Target: Putative transposase (the sequence shown may be one domain of it) MYSYNRCDRNPERNHKKIRKKKGYFCLQVKGNQKALKEDIEDYFADKGFRKKLKGEGMYSRKTEKQRGRLETREYYYTEEIEWFIKRNKEWKEVKGIGASILTTEENGKKQEQKRYYITNITGEWKNL
Starting binder, a nanobody numbered sequentially along the chain: QVQLQESGGGLVQAGGSLRLSCAASGTIDDYRAMGWYRQAPGKQREWVAGILRSGFTLYADFVKGRFTISRDNAKNTVFLQMNSLKPEDTAVYYCNRFPFSSDGDGLPWGKGTQVTVSS

Backbone model:
């Protein structure tokens, strides 16, 4: 089974490439895919629901520290996506959706970035 | 701009059922996700259930399968079917955007609808 280290940042262009190759994909959803992004964003918006996903093992965390800079990446994932496929039929090959929250701490200052993903990779999603 | 009107509350014995409705003056699809909240006397308002624009539903842990949120976009209406009611469910119930956040995305609260569950 192949291990993947990160998701592609341009889903529109790579969507066409991946279908031609008939392979595995993990694609970041950007703002130019507004409807797609909003569906995923809404799913992961609630902190209480994210805590539930964490309790169900649909969560991963990675922390790195370099020269006083602390980076923490939290990942949430689900394969219960029938609702997503119904609304986004062009993405019917998607098997899971995810969110990542990157928190960076440096010199007492904290920054946060959220990103959203679609993938057909299962079983190894924590390495994405 | 958007006004929310909750209805369907009342007095019911423990184990009973009620169906709450939330009518919006504007299109609910514009507000993406919607939710139900409740507030008992002397307590903070708490989230009960949420429903995404997609129809996907989410529930607070205390619901434990007893409540079902739904929406009818054609009627601009959100519902909360409440079964197996307990005295602890006694509260005023409100609808609003979900999640209701401190960033100002919420709508003006309606008057709510009183649910009273007798033992």
């Amino acid at each position: 089974m192949y291990s993947y280290n990160r998701c592609d940042r341009n889903p529109e262009r790579n969507h066409k490439k991946i279908r031609k190759k008939k392979g595995y994909f993990c694609l970041q959803v950007k703002g130019n895919q507004k409807a797609l992004k909003e569906d995923i964003e809404d799913y992961f918006a609630d902190k209480g629901f994210r805590k539930k996903l964490k309790g169900e093992g649909m969560y991963s965390r990675k922390t790195e520290k370099q020269r006083g800079r602390l980076e923490t990446r939290e990942y949430y994932y689900t394969e219960e996506i029938e609702w997503f496929i119904k609304r986004n039929k062009e993405w019917k090959e998607v098997k899971g959706i995810g969110a990542s929250i990157l928190t960076t701490e440096e010199n007492g200052k904290k920054q946060e970035q959220k990103r959203y993903y679609i993938t057909n990779i299962t079983g190894e999603w924590k390495n994405l | 701009q958007v006004q929310l009107q909750e209805s369907g509350g009342g007095l019911v014995q423990a184990g009973g059922s009620l169906r709450l409705s939330c009518a919006a003056s504007g299109t609910i699809d514009d507000y993406r996700a919607m939710g139900w909240y409740r507030q008992a006397p002397g307590k903070q308002r708490e989230w009960v259930a949420g429903i995404l624009r997609s129809g996907f539903t989410l529930y607070a842990d205390f619901v434990k399968g007893r409540f079902t949120i739904s929406r009818d976009n054609a009627k601009n209406t959100v519902f909360l079917q409440m079964n197996s009611l307990k005295p602890e469910d006694t509260a005023v119930y409100y609808c609003n955007r979900f999640p209701f956040s401190s960033d100002g995305d919420g709508l003006p609260w309606g008057k709510g609808t009183q649910v009273t569950v007798s033992s």

Structures and outcomes alike are computed: each effect below is a structure prediction model's judgement of the interface, and no experiment has confirmed any of them.

## Step 1: Arg32Lys/Phe56Tyr/Phe98Val

This triple mutation was expected to be a weaker binder than the starting design, which remained the running best. In that design, the binder's Arg32 (CDR1) formed salt bridges with the target's Glu41 and Asp42. Phe56 (CDR2) lay against Tyr43, Phe49 and Trp83, and Phe98 (CDR3) against Asp46. The variant's pose was too uncertain to show what replaced these contacts. All three swaps were conservative, so chemistry alone does not single out a culprit.

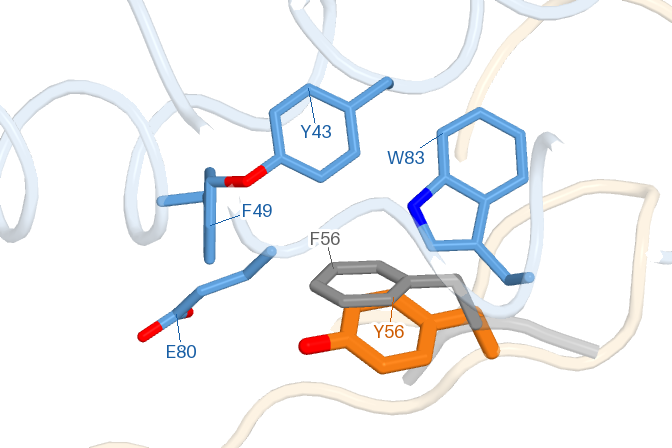
Phe56Tyr in close-up, with the old side chain in gray, the new one in orange and the target's Tyr43, Phe49, Glu80 and Trp83 in blue. Throughout, dashed lines are the polar contacts of just the one model drawn; the text goes by what most predictions agree on, which may be fewer bonds.

## Step 2: Arg53Glu

Reversing the charge at this CDR2 position was predicted to diminish binding, and the starting design stayed in place. Arg53 had formed a salt bridge with the target's Glu38, though it also sat near the like-charged Arg87. The model gave no reliable placement for Glu53. Since this mutation was made alone, the drop belongs to it. A likely reason is that a negative side chain would be repelled by Glu38 and the acidic residues around it.

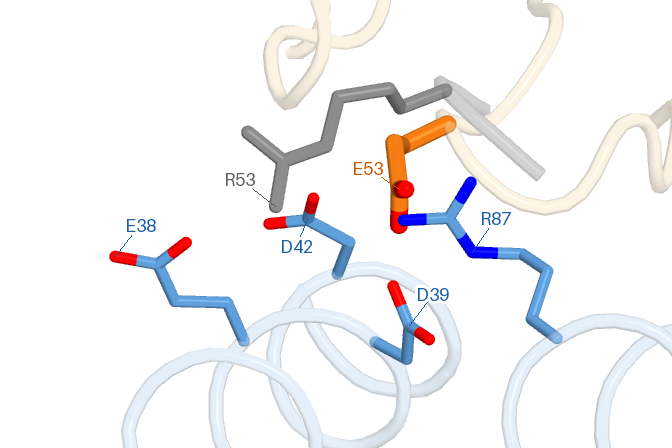
Arg53Glu, with the variant laid onto the earlier design's pose, beside target residues Glu38, Asp39, Asp42 and Arg87.

## Step 3: Leu52Phe/Ser54Tyr/Leu58Tyr

With three larger aromatic side chains in CDR2, the variant ranked lower than the running best and was not carried forward. Before the change, Leu52 touched the target's Asp42 and Tyr43, Ser54 touched Trp83 and Arg87, and Leu58 rested on Phe49. The new contacts could not be read with confidence. Added bulk may have been hard to fit at one or more of these positions, but the trial cannot say which.

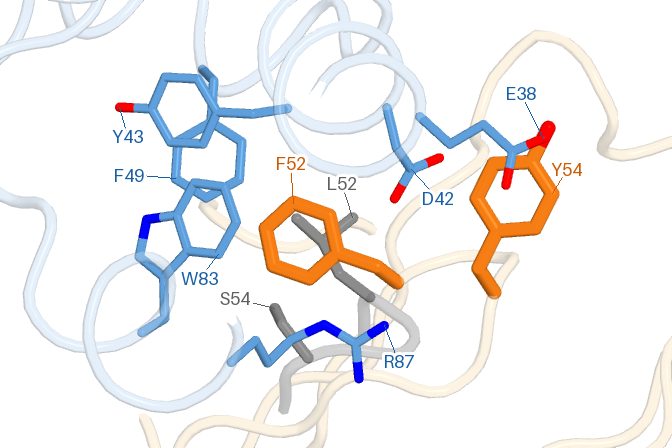
Leu52Phe and Ser54Tyr in close-up, with target residues Glu38, Asp42, Tyr43, Phe49, Trp83 and Arg87.

## Step 4: Leu52Ile

This single mutation was predicted to boost binding by a large margin, and it became the running best. Leu52 had touched only Asp42 and Tyr43 of the target; Ile52 kept both and added Phe49 and Trp83. The pose shifted as well. The binder's Trp47 now met Gly48 and Phe49, and its Asp61 formed a salt bridge with Lys52, while Phe98 and Pro99 gave up their contacts with Asp46 and Ala45. The gain probably reflects wider hydrophobic contact, with the shape of isoleucine suiting this site better than that of leucine.

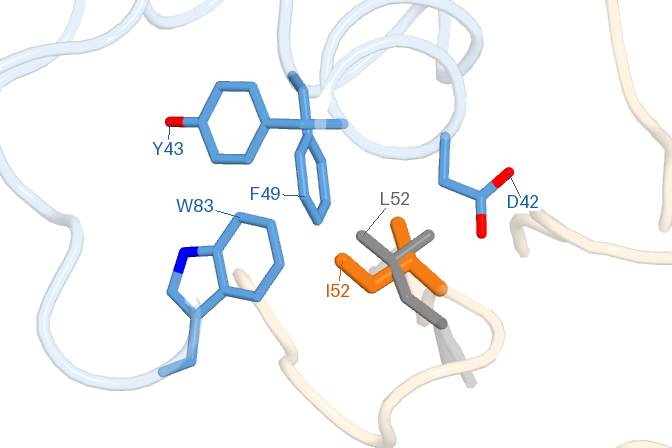
Leu52Ile in close-up, with target residues Asp42, Tyr43, Phe49 and Trp83.

## Step 5: Arg32Leu/Tyr59Glu/Phe100Trp

By the score, this variant was about level with the running best, so the Ile52 design was kept. Leu32 lost Arg32's salt bridges with the target's Glu41 and Asp42 and found no steady partner. Residue 59 was only marginally in contact with Lys52 both before and after. Trp100, in CDR3, kept most of Phe100's broad contacts, including Phe44, Arg50, Tyr76 and Tyr116, and its backbone hydrogen bond to Lys114. Another large aromatic seems to be tolerated at position 100, though the combined result could hide effects that cancel.

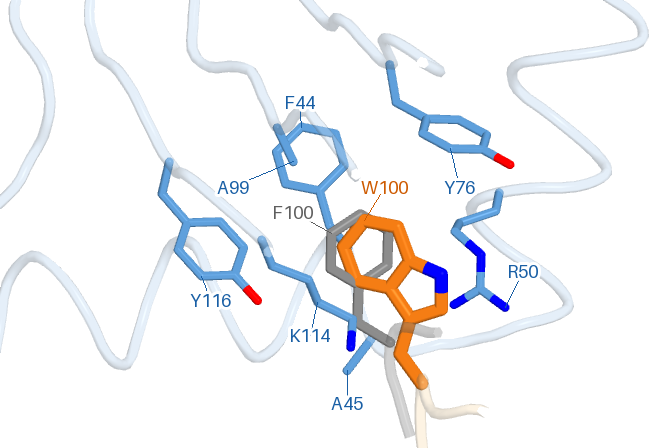
Phe100Trp in close-up, with target residues Phe44, Ala45, Arg50, Tyr76, Ala99, Lys114 and Tyr116.

## Step 6: Arg53Asp/Thr57Trp/Phe98Lys

The set ranked far lower than the running best and was dropped. Arg53 had formed salt bridges with the target's Glu38 and Asp42; Asp53 kept only faint contact with Asp42 and Arg87. Position 57 stayed at the fringe of Phe49 despite the much larger tryptophan. At position 98, phenylalanine had rested on Lys47, whereas lysine made only slight contact with Ala45. Placing a negative charge at 53, beside acidic target residues, is a plausible contributor, but the three effects cannot be separated.

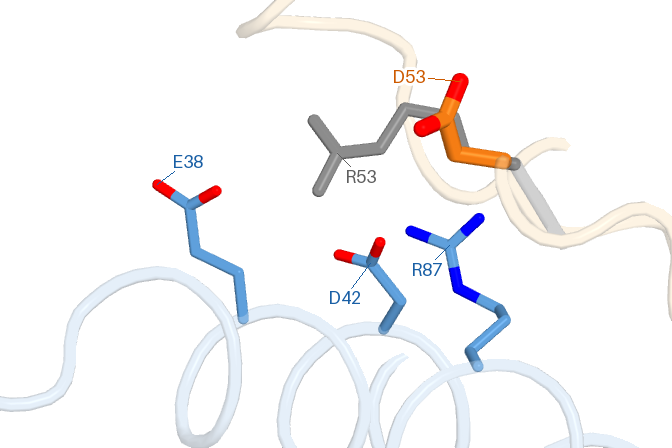
Arg53Asp in close-up, with target residues Glu38, Asp42 and Arg87.

## Step 7: Phe98Tyr/Ser101Gly/Ser102Val

These three CDR3 mutations together were expected to make a much weaker binder, leaving the running best unchanged. Ser101 and Ser102 had both hydrogen-bonded to the target's Glu112, and Phe98 had lain against Lys47. The variant's own contacts were not predicted reliably. Glycine and valine have no side-chain hydroxyl, so loss of polar contact with Glu112 may have contributed.

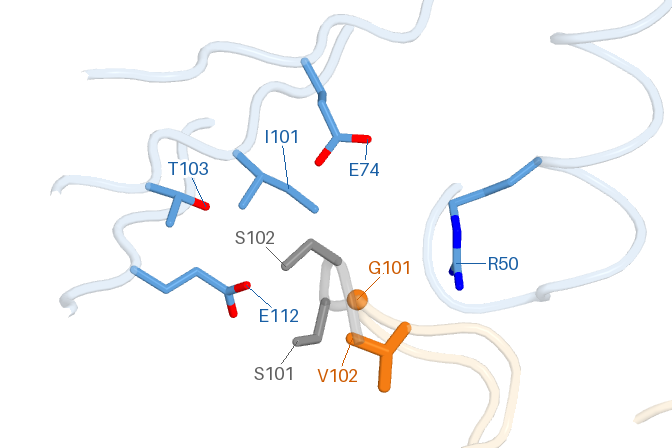
Ser102Val and Ser101Gly, with the variant laid onto the earlier design's pose, beside target residues Arg50, Glu74, Ile101, Thr103 and Glu112.

## Step 8: Ile52Thr/Leu58Val/Pro99Thr

This combination was far inferior by the score, and the running best held. Thr52 touched only the target's Asp42, where Ile52 had also reached Tyr43, Phe49 and Trp83. Val58 lost Leu58's contacts with Phe49 and Lys52, and residue 99 remained peripheral. The pose moved, giving Arg53 a salt bridge with Glu41 and Ser54 a hydrogen bond to Asp39, while Phe56 came away from Tyr43 and Phe49. The likeliest reading is that the new polar contacts did not make up for the lost hydrophobic ones.

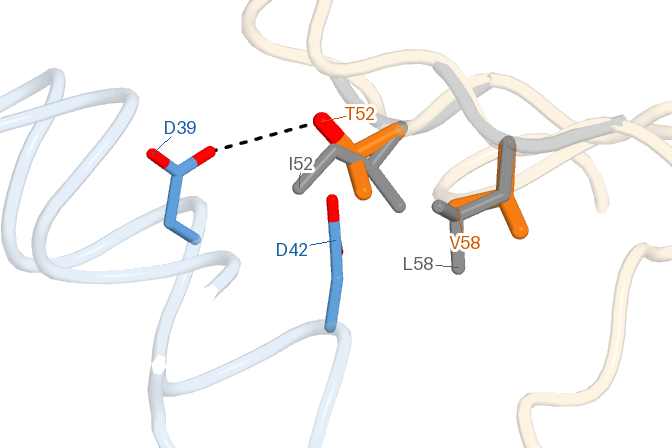
Ile52Thr and Leu58Val, with the old binder laid onto the new pose, beside target residues Asp39 and Asp42.

## Step 9: Leu58Phe/Tyr59Lys/Ser101Asp

The variant was predicted to diminish binding greatly, so nothing was carried forward. In the running best, Leu58 sat on the target's Phe49 and Lys52, Tyr59 grazed Lys52, and Ser101 hydrogen-bonded to Glu112. No dependable pose emerged for the replacements. Charge offers one possible reason: Lys59 would face Lys52, and Asp101 would face Glu112, both like-charged pairs.

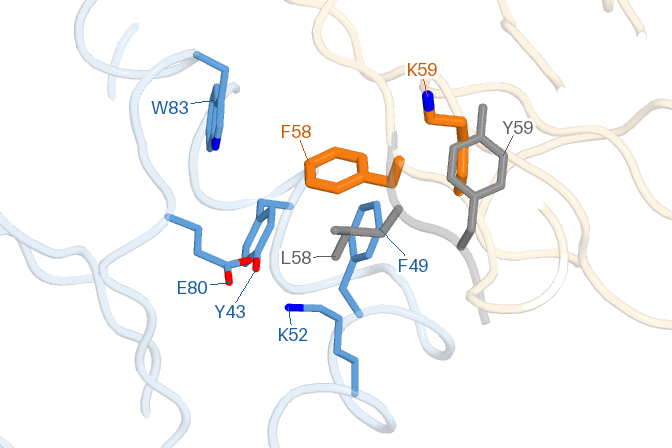
Leu58Phe and Tyr59Lys in close-up, with target residues Tyr43, Phe49, Lys52, Glu80 and Trp83.

## Step 10: Ile52Tyr/Arg53Leu/Phe56Tyr

Compared with the running best, this CDR2 triple ranked far lower and was set aside. Ile52 and Phe56 had shared the target's Tyr43, Phe49 and Trp83, with Arg53 bridging to Glu38 and Asp42 beside them. The model was unsure where the new side chains would go. Leucine cannot form Arg53's salt bridges, which may explain part of the fall; the shares of the two tyrosines remain unknown.

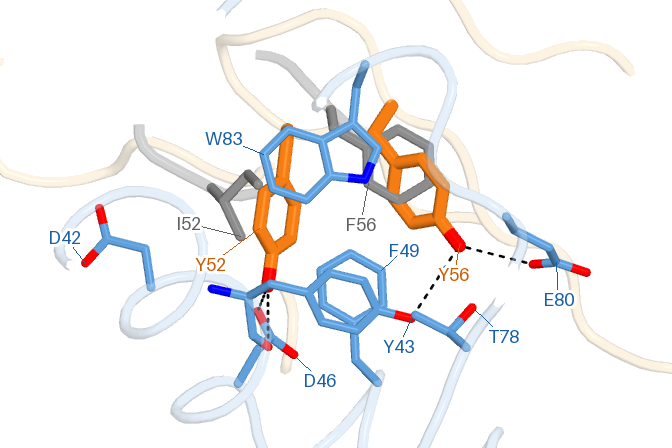
Phe56Tyr and Ile52Tyr in close-up, with target residues Asp42, Tyr43, Asp46, Phe49, Thr78, Glu80 and Trp83.

## Step 11: Arg32Lys/Phe56Tyr/Phe100Val

This trio was expected to be a far weaker binder, and the Ile52 design remained the running best. Arg32 had bridged to the target's Glu41 and Asp42, and Phe56 had covered Tyr43, Phe49, Glu80 and Trp83. Phe100 had reached across Phe44, Arg50, Tyr76, Lys114 and Tyr116, among others. The replacement contacts were too uncertain to interpret. Valine is much smaller than phenylalanine, so lost contact area at position 100 is one possible cause.

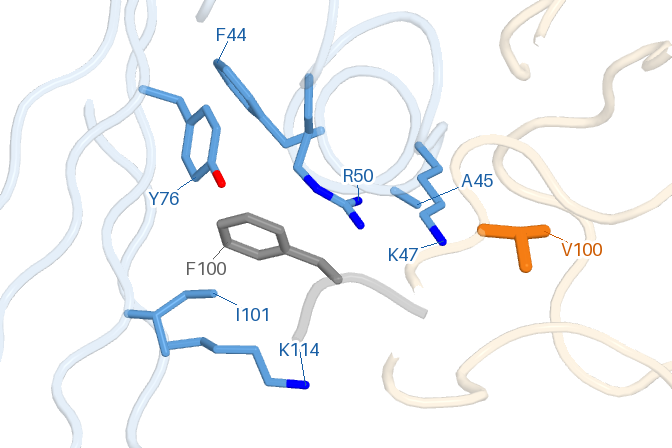
Phe100Val, with the variant laid onto the earlier design's pose, beside target residues Phe44, Ala45, Lys47, Arg50, Tyr76, Ile101 and Lys114.

## Step 12: Ala33Phe/Phe56Tyr/Phe98Val

Here the prediction favored the variant: it was superior by the score and became the running best. Ala33 (CDR1) had only grazed the target, while Phe33 lay against Ala45 and Asp46. Tyr56 kept Tyr43, Phe49 and Trp83 but lost Glu80. Val98 still touched Lys47 and added a backbone-to-backbone hydrogen bond with it. The larger surface of Phe33 probably helped, though the three mutations were never tested apart.

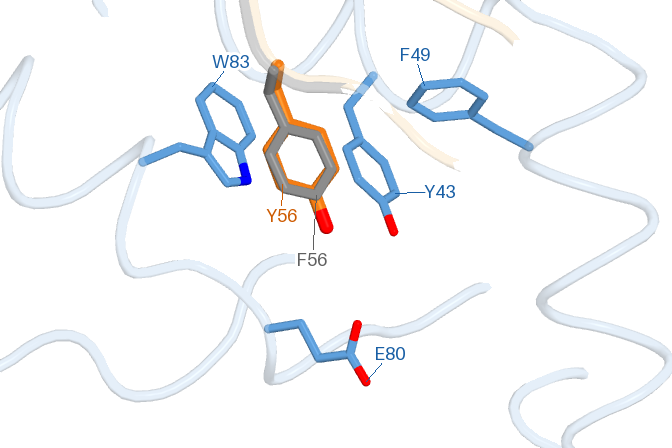
Phe56Tyr in close-up, with target residues Tyr43, Phe49, Glu80 and Trp83.

## Step 13: Ile51Tyr/Arg53Lys/Tyr59Glu

No clear difference from the running best was predicted, and the variant was not adopted. Residue 51 stayed at the margin of the target's Phe49 as either isoleucine or tyrosine. Lys53 contacted Asp42 only weakly, without Arg53's salt bridge, and Glu59 lost Tyr59's backbone hydrogen bond to Lys52. Lysine does keep the positive charge at 53, which may be why the change cost little.

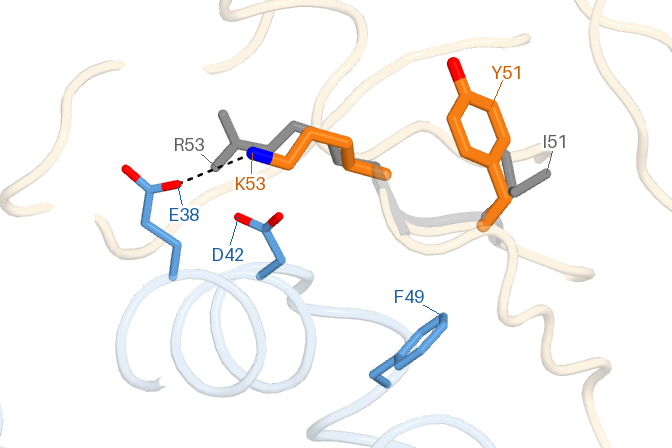
Arg53Lys and Ile51Tyr in close-up, with target residues Glu38, Asp42 and Phe49.

## Step 14: Gly104Glu

Made alone, this CDR3 mutation ranked far lower than the running best and was rejected. Neither Gly104 nor Glu104 had a steady target contact. Elsewhere, Trp47 lost Lys52, Val98 lost its backbone hydrogen bond with Lys47, and Ser102 lost Glu112, while Phe100 gained a backbone hydrogen bond with Ala45. These modest exchanges do not fully explain so large a drop.

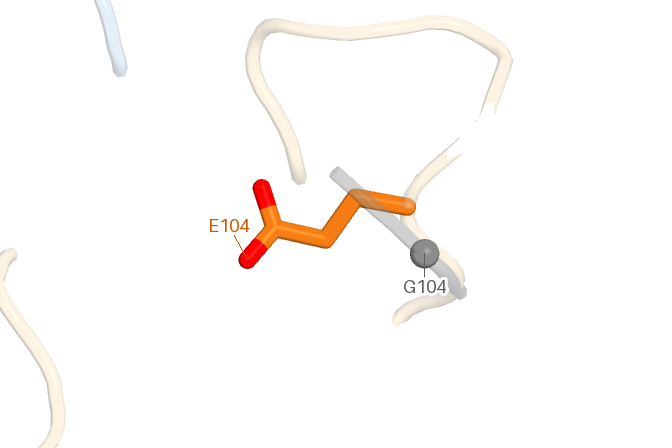
Gly104Glu in close-up; no target residue is close enough to be drawn.

## Step 15: Ser54Asn/Phe100Val/Gly104Glu

This combination was predicted to boost binding and became the running best. Asn54 kept contact with the target's Arg87 and gained a hydrogen bond to Asp39, though Ser54's contact with Trp83 was lost. Val100 gave up all of Phe100's steady contacts. In the shifted pose, Glu104 formed a salt bridge with Lys114, despite lying near the like-charged Glu112, and Phe33 moved from Ala45 onto Phe49. The opposite charges of Glu104 and Lys114 offer a plausible reason for the gain, but only in this combination.

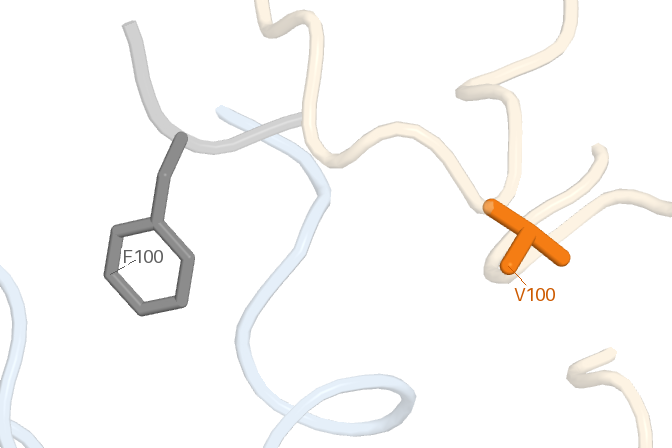
Phe100Val, with the old binder laid onto the new pose; no target residue is close enough to be drawn.

## Step 16: Phe33Glu/Asn54Val/Tyr56Lys

The variant was far inferior by the score, and the running best stood. Its pose was different: Glu33 bridged to the target's Lys86, Val54 touched Asp46 and Phe49, and Lys56 bridged to Asp39 and Asp42 while sitting near Arg87. Lost were Phe33's contacts with Asp46 and Phe49, Asn54's with Asp39 and Arg87, and Tyr56's with Tyr43 and Trp83. The new salt bridges apparently did not compensate for losing two aromatic side chains.

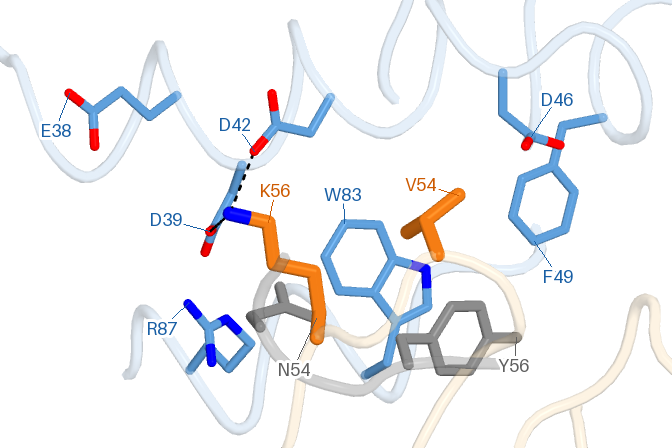
Tyr56Lys and Asn54Val in close-up, with target residues Glu38, Asp39, Asp42, Asp46, Phe49, Trp83 and Arg87.

## The overall best

The step 15 design finished as the overall best, ranked far above the start. It carries Ala33Phe, Leu52Ile, Ser54Asn, Phe56Tyr, Phe98Val, Phe100Val and Gly104Glu.

Final binder: QVQLQESGGGLVQAGGSLRLSCAASGTIDDYRFMGWYRQAPGKQREWVAGIIRNGYTLYADFVKGRFTISRDNAKNTVFLQMNSLKPEDTAVYYCNRVPVSSDEDGLPWGKGTQVTVSS

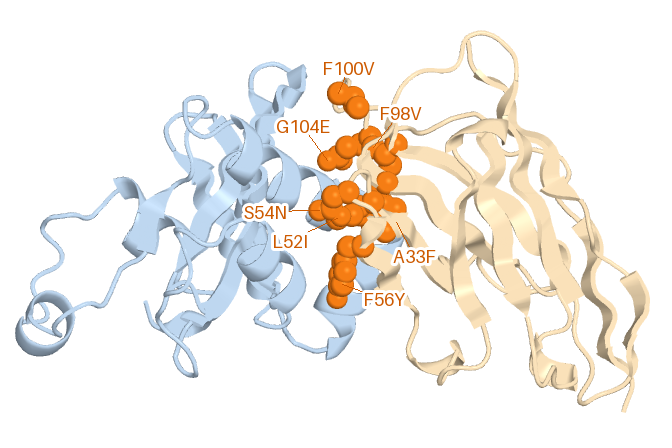
The whole final complex, with the target in pale blue, the binder in pale orange and the side chains that differ from the start as orange spheres.

## What this target wants from a binder

The predictions favor a hydrophobic CDR2 centre set against the target's Tyr43, Phe49 and Trp83, ringed by charges that answer its own. Position 52 is the clearest case: isoleucine beat leucine in a direct test, while phenylalanine, threonine and tyrosine appeared only in losing combinations. Leucine at 58 was never improved on by tyrosine, valine or phenylalanine, though always in company. An aromatic suits 56; tyrosine was kept once but also featured in three losing sets.

Position 53 favors a positive charge near Glu38 and Asp42. Glutamate alone did harm, aspartate and leucine fell within losing groups, and lysine was part of a neutral one. Arg32 pairs with Glu41 and Asp42, yet a set containing leucine there held level, so its importance is unsettled.

Phenylalanine at 33 and asparagine at 54 arrived in winning combinations, as did valine at 98 and 100, although both valines also appeared in losing ones. Glu104 needs the most care: harmful alone, it was accepted alongside Asn54 and Val100, where it could reach Lys114.

What to avoid, on these predictions, is negative charge at 53, a polar residue at 52, and trading the aromatics at 33 and 56 for charged side chains, with the last two seen only in combination.